Mutating a minibinder against a fungal cupin domain

The target is a cupin type-1 domain-containing protein from Dothideomycetes.

Target sequence: MHLIRSKSILPLSTLLSAATHIYAQNQTHLIVPALLTSPLNTTSIQCINLTHPFTTSSTPGTLGTQALTLATTNTTYTVLPPRFDGGLHNAPAAQLVHFLSGLVHLTLPQDPEGQELWIVGGKGGLVFAADTVGQGHKTRYPGDEVTVAVVAPFEGGKVPEYSVVKEGVCEGLQTFL

Starting 67-residue binder: DRIARRLREGLRESPYYTPEEAERLVRLKLSDDPDDRAEGVRLEREYQRAAARRNGFDDDADADFPI

Structure prediction before any mutation:
Amino acid sequence: MHLIRSKSILPLSTLLSAATHIYAQNQTHLIVPALLTSPLNTTSIQCINLTHPFTTSSTPGTLGTQALTLATTNTTYTVLPPRFDGGLHNAPAAQLVHFLSGLVHLTLPQDPEGQELWIVGGKGGLVFAADTVGQGHKTRYPGDEVTVAVVAPFEGGKVPEYSVVKEGVCEGLQTFL
Amino acid sequence: DRIARRLREGLRESPYYTPEEAERLVRLKLSDDPDDRAEGVRLEREYQRAAARRNGFDDDADADFPI
Repeated sequence: MHLIRSKSILPLSTLLSAATHIYAQNQTHLIVPALLTSPLNTTSIQCINLTHPFTTSSTPGTLGTQALTLATTNTTYTVLPPRFDGGLHNAPAAQLVHFLSGLVHLTLPQDPEGQELWIVGGKGGLVFAADTVGQGHKTRYPGDEVTVAVVAPFEGGKVPEYSVVKEGVCEGLQTFL
Repeated sequence: DRIARRLREGLRESPYYTPEEAERLVRLKLSDDPDDRAEGVRLEREYQRAAARRNGFDDDADADFPI
């Protein structure tokens, strides 16, 4: 059977699927879990929404894509051994972190049974660490894999402007992942 | 009291702090004085560097915590 009509129908269905996918990716702001120092001087985990939206590129080669620029200083490529014990500490700077691999477990020393943060490296590996003062937090890396992260301190030493979506971790991944 | 015990336990379990350093950090980090709390974070960093030197490592800034 050599009917070209079947091939024409498949390309049209594919185009409709692509358009549906584009409409499903309507998230306009980056949503990220953040480690912040509370007014009580404790580390809190907050799901935050950055105030500056994604913008649509007018640059040739990327026309129509969405981007958000975050101003940072030096970027560090960090490699931690399996089963690394980070202990109790504060964030060294207000910084963007993306864990590419490994498993991270963060707990709060003042409330070890309260909020906690588990990060699996990969798509959901984005976190902001900004509890540069206060009681700090505790980290473990309990997996048998190496943990790899990209770390970039924010220019100006502060998290970009944000609003709080909820206390605790964010629910799920960014909608475009 | 419960907060102090938990913070002390976290510090004592960490690979960086001696028992005396942990007690000092508990006092400073829980102080009502913001200058004491800032000193607590400064000393925490200093103790972490001292622990690295005791174990034969340089305190290289590039080897800092990701979070």

All structures and binding changes here are computed predictions, not experimental observations.

1. Would you expect mutating the binder's isoleucine 3 to glutamate to loosen its hold? Result: No, the predicted hold tightens. In the first helix, Ile3 only grazes the target's Gln110 and Gln135. Glu3 rests against Gln110, hydrogen-bonds to it through backbone, and also hydrogen-bonds to Gln135. A polar side chain probably suits these glutamines better. This variant becomes the reference, the design to beat.

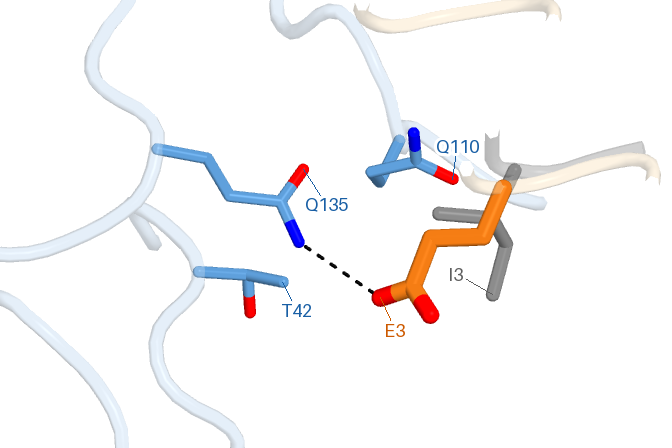
Isoleucine 3 (gray, old) to glutamate (orange, new), with target residues Thr42, Gln110 and Gln135 in blue. Only one of the repeated predictions is pictured each time, with dashes for its possible hydrogen bonds; the text follows the consensus of the predictions, so the two can differ.

2. Does the isoleucine 67 to alanine variant bind less well than the reference? Result: Yes, far less well in the model, with no reliable pose. The binder's last residue, Ile67, nestles against the target's Val97, Phe99, Leu106, Ala129 and Thr139, and makes a backbone hydrogen bond to His137. Alanine is probably too small to fill this largely hydrophobic pocket.

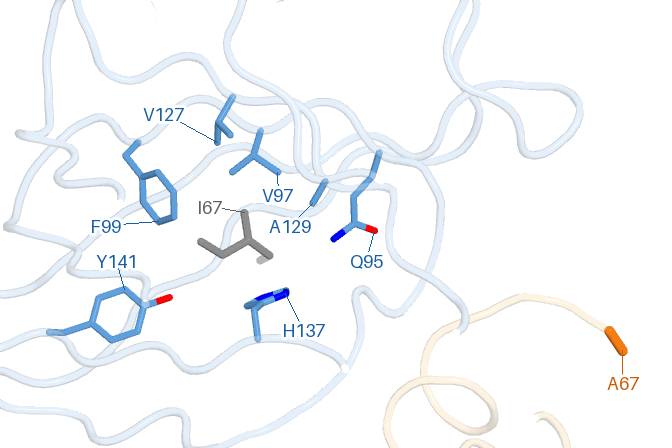
Isoleucine 67 to alanine, overlaid on the reference pose near target Val97, Phe99 and Ala129.

3. Does glycine 10 to alanine do anything to binding? Result: Yes, it strengthens predicted binding. Gly10, in the first helix, hardly reaches the target's Leu88, whereas Ala10 sits against both Leu88 and Lys138. The added methyl likely fills a gap and may steady the helix. The binder's Lys29 also trades a backbone hydrogen bond with target Asn41 for a bond to Gln135's backbone. Ala10 joins Glu3 in the reference.

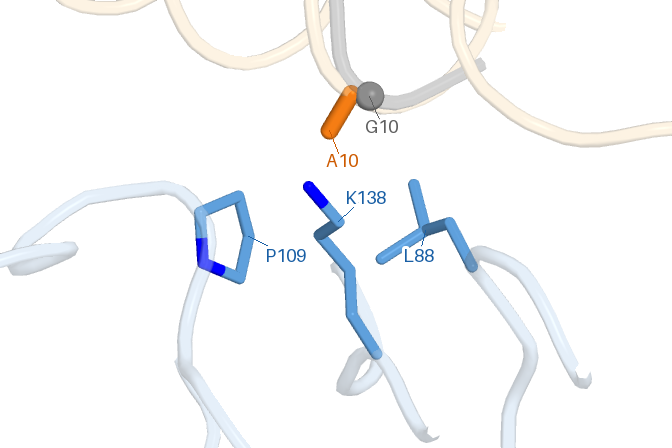
Glycine 10 to alanine, with target Leu88, Pro109 and Lys138.

4. How would you characterise the effect of arginine 6 to asparagine? Result: Severely impaired predicted binding, with no dependable placement. From the first helix, Arg6 lies along the target's Gln110 and hydrogen-bonds to its backbone. Asparagine can donate hydrogen bonds too, but probably lacks the reach.

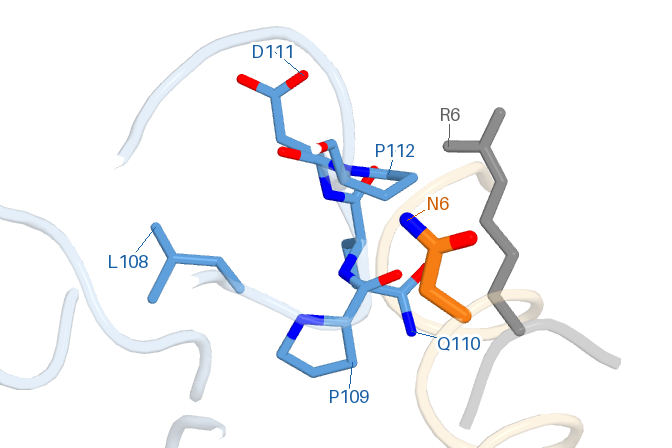
Arginine 6 to asparagine, overlaid on the reference pose near target Pro109, Gln110 and Pro112.

5. Would you expect phenylalanine 65 to isoleucine to loosen the hold? Result: Yes, it loosens in the model. In the binder's tail, Phe65 presses against the target's Gly86, His89 and Pro92 and makes a backbone hydrogen bond to Gln95. Ile65 loses that bond and merely brushes Thr78, His89, Pro92 and Tyr141. A few contacts form elsewhere, but a branched side chain seems a poor substitute for the flat ring.

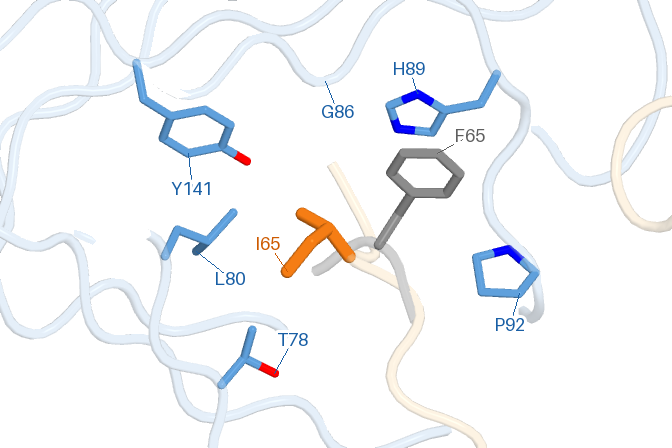
Phenylalanine 65 to isoleucine, with target Gly86, His89, Pro92 and Tyr141.

6. Does the glutamate 13 to lysine variant bind less well than the reference? Result: Yes, predicted binding is much poorer, and the pose is uncertain. Glu13, in the first helix, forms a salt bridge with the target's Lys138. Reversing its charge presumably turns attraction into repulsion.

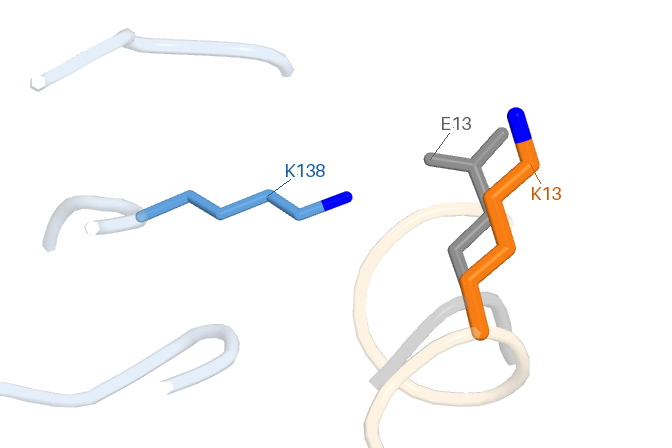
Glutamate 13 to lysine, with target Lys138.

7. Does proline 66 to serine affect binding at all? Result: Yes, it sharply weakens computed binding. The tail's Pro66 lies against the target's Leu80 and Phe99, with a backbone hydrogen bond to Gln95. Ser66 contacts Val151 instead, and neighbouring Phe65 loses its own bond to Gln95 and its contact with Pro92. Proline's rigid, nonpolar ring may hold the tail in shape.

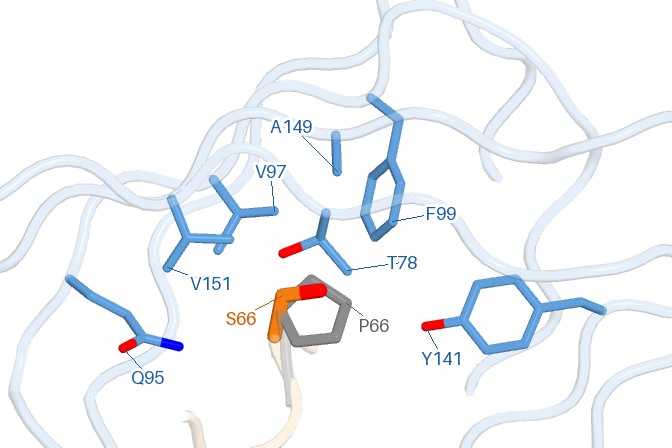
Proline 66 to serine, with target Gln95, Phe99 and Val151.

8. What is the binding outcome of valine 41 to serine? Result: Impaired binding is predicted. In the binder's third helix, Val41 only skims the target's Asn90, Thr132, Val133 and Gly134, and Ser41 skims the first three. The binder's Arg37 loses contact with target Asn41, while Lys29 switches its hydrogen bond from Gln135 back to Asn41. The cost may therefore be indirect.

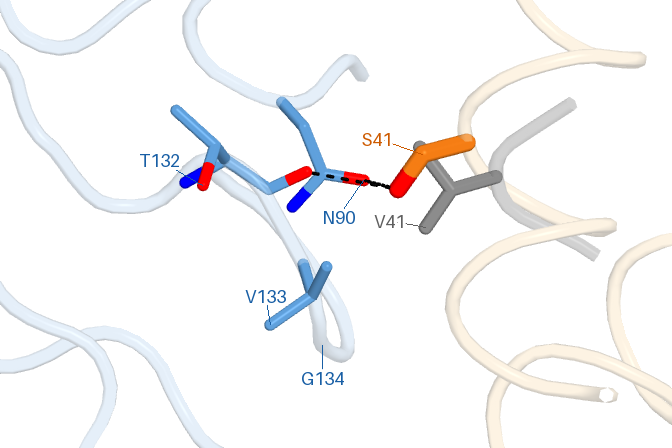
Valine 41 to serine, with target Asn90, Thr132, Val133 and Gly134.

9. Should leucine 7 to glycine loosen the hold? Result: Yes, the modelled hold loosens greatly, leaving no trustworthy pose. Leu7, in the first helix, leans on the target's Gln135. Removing its side chain probably sacrifices that packing and may destabilise the helix.

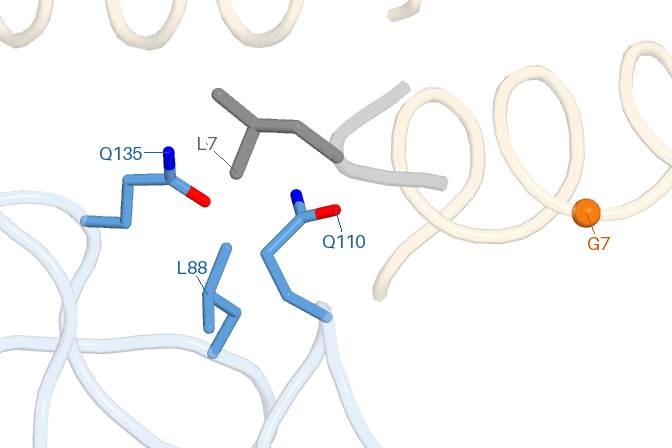
Leucine 7 to glycine, overlaid on the reference pose near target Leu88, Gln110 and Gln135.

10. Does the alanine 10 to glutamine variant bind less well than the reference? Result: Yes, far less well by prediction, and it cannot be placed with confidence. Ala10 fits against the target's Leu88 and Lys138. Since alanine also outperforms glycine, this space seems to take a methyl comfortably but not a long polar side chain.

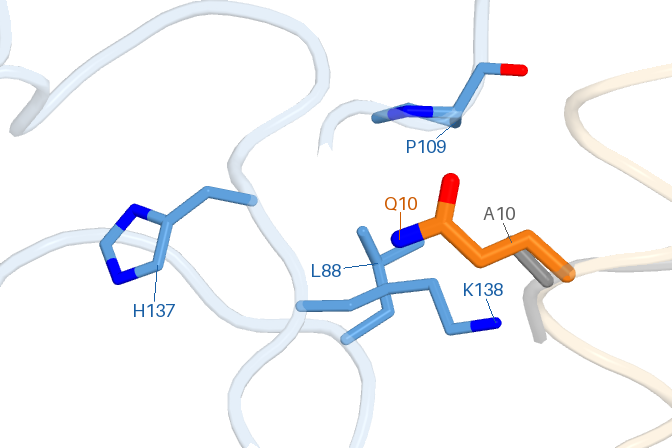
Alanine 10 to glutamine, overlaid on the reference pose near target Leu88, His137 and Lys138.

11. Does arginine 2 to isoleucine make any difference? Result: Yes, predicted binding falls steeply, with no reliable pose. Arg2, at the start of the first helix, only grazes the target's Gln110, so its contacts do not explain the loss.

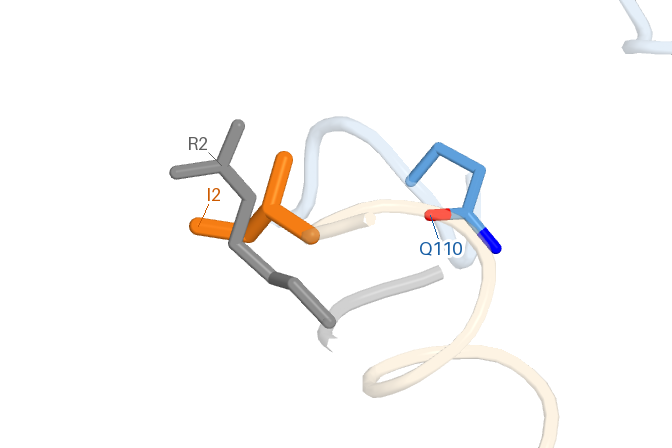
Arginine 2 to isoleucine, overlaid on the reference pose near target Gln110.

12. How would you characterise arginine 2 to phenylalanine? Result: Greatly impaired binding in the model, again without a settled pose. Aromatic bulk does no better than isoleucine beside the target's Gln110. Both mutations replace a charged side chain with a hydrophobic one, which may be the problem.

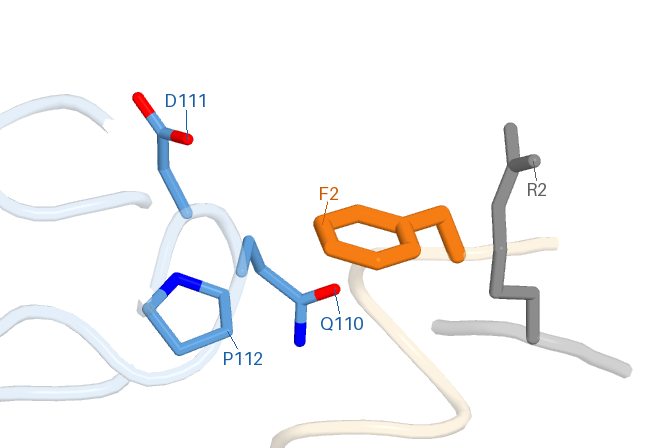
Arginine 2 to phenylalanine, overlaid on the reference pose near target Gln110, Asp111 and Pro112.

13. Would you expect arginine 6 to methionine to loosen the hold? Result: Yes, the predicted hold is far looser and the pose unresolved. Methionine is long and flexible, but its side chain cannot replace Arg6's hydrogen bond to the target's Gln110 backbone. Taken with the asparagine variant, this suggests the position needs both length and a polar, perhaps charged, tip.

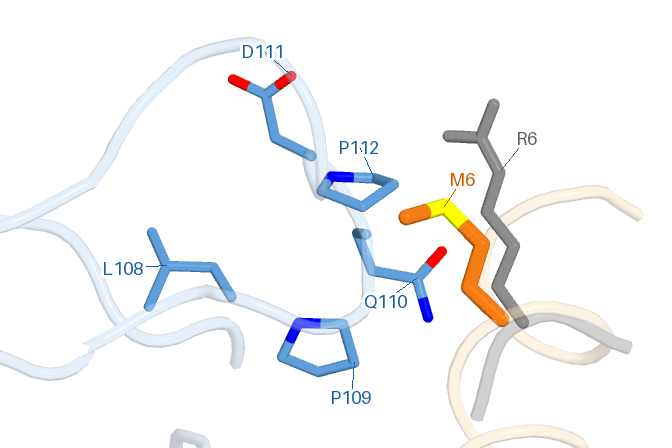
Arginine 6 to methionine, overlaid on the reference pose near target Pro109, Gln110 and Asp111.

14. Does the arginine 2 to lysine variant bind less well than the reference? Result: No, it is predicted to bind about as well. Like Arg2, Lys2 just brushes the target's Gln110. Positive charge, or simply a long hydrophilic side chain, appears to be what counts. The reference keeps arginine.

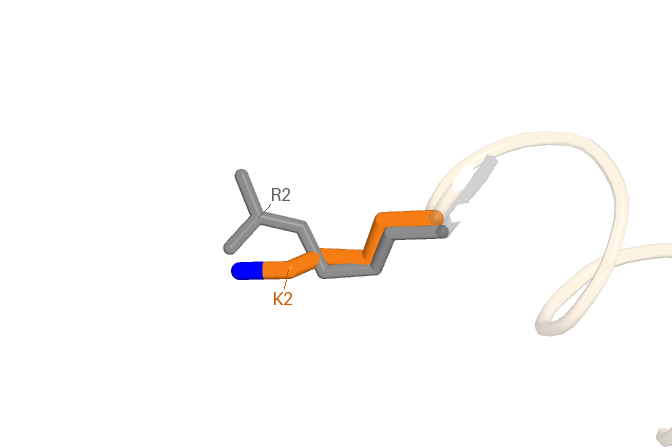
Arginine 2 to lysine, with no target residue close enough to draw.

15. Does leucine 7 to serine do anything to binding? Result: Yes, it drastically weakens predicted binding, and no convincing pose emerges. Serine's hydroxyl apparently cannot make up for Leu7's packing against the target's Gln135. As with glycine, lost nonpolar bulk is a likely cause.

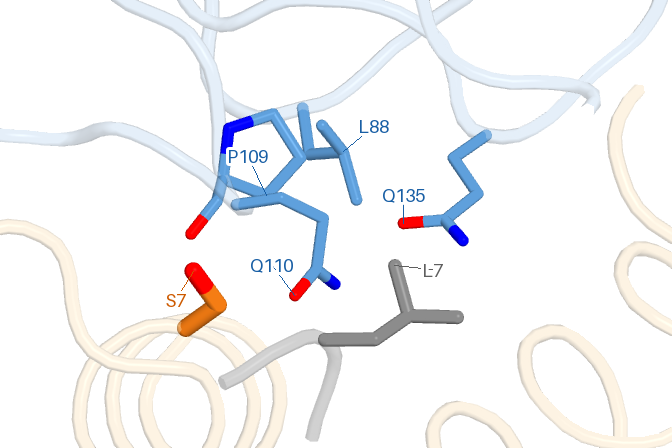
Leucine 7 to serine, overlaid on the reference pose near target Leu88, Gln110 and Gln135.

The best design carries two mutations, isoleucine 3 to glutamate and glycine 10 to alanine. It is predicted to bind far better than the starting binder, with a confidently modelled interface.

Final binder: DREARRLREALRESPYYTPEEAERLVRLKLSDDPDDRAEGVRLEREYQRAAARRNGFDDDADADFPI

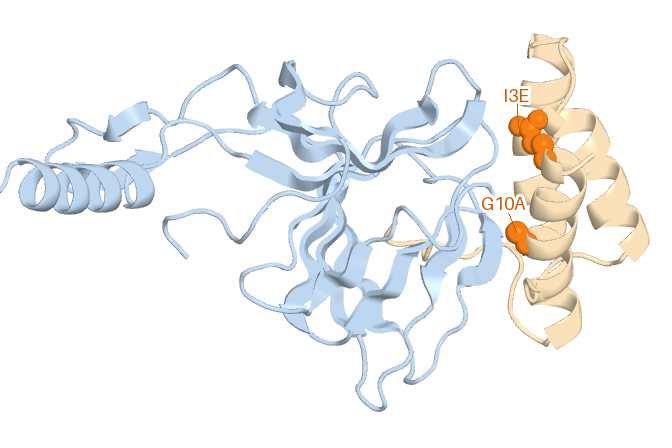
The final complex, with the target pale blue, the binder pale orange and the mutated side chains as orange spheres.

So what does this target want? In the binder's first helix, the predictions favor Glu3 and Arg6 for hydrogen bonds around the target's Gln110, bulky Leu7 against Gln135, small Ala10 against Leu88, and acidic Glu13 opposite Lys138. Position 2 does best with arginine or lysine. In the tail, they favor aromatic Phe65, rigid Pro66 and hydrophobic Ile67, with the last two against the target's Phe99.

The binder's Ser14, Tyr16, Tyr17, Lys29 and Glu44 supply further hydrogen bonds, though no variant tests them. The predictions argue against hydrophobic residues at binder position 2, losing arginine at 6, shrinking 7 or 67, crowding 10, a positive charge at 13, isoleucine at 65, and serine at 41 or 66.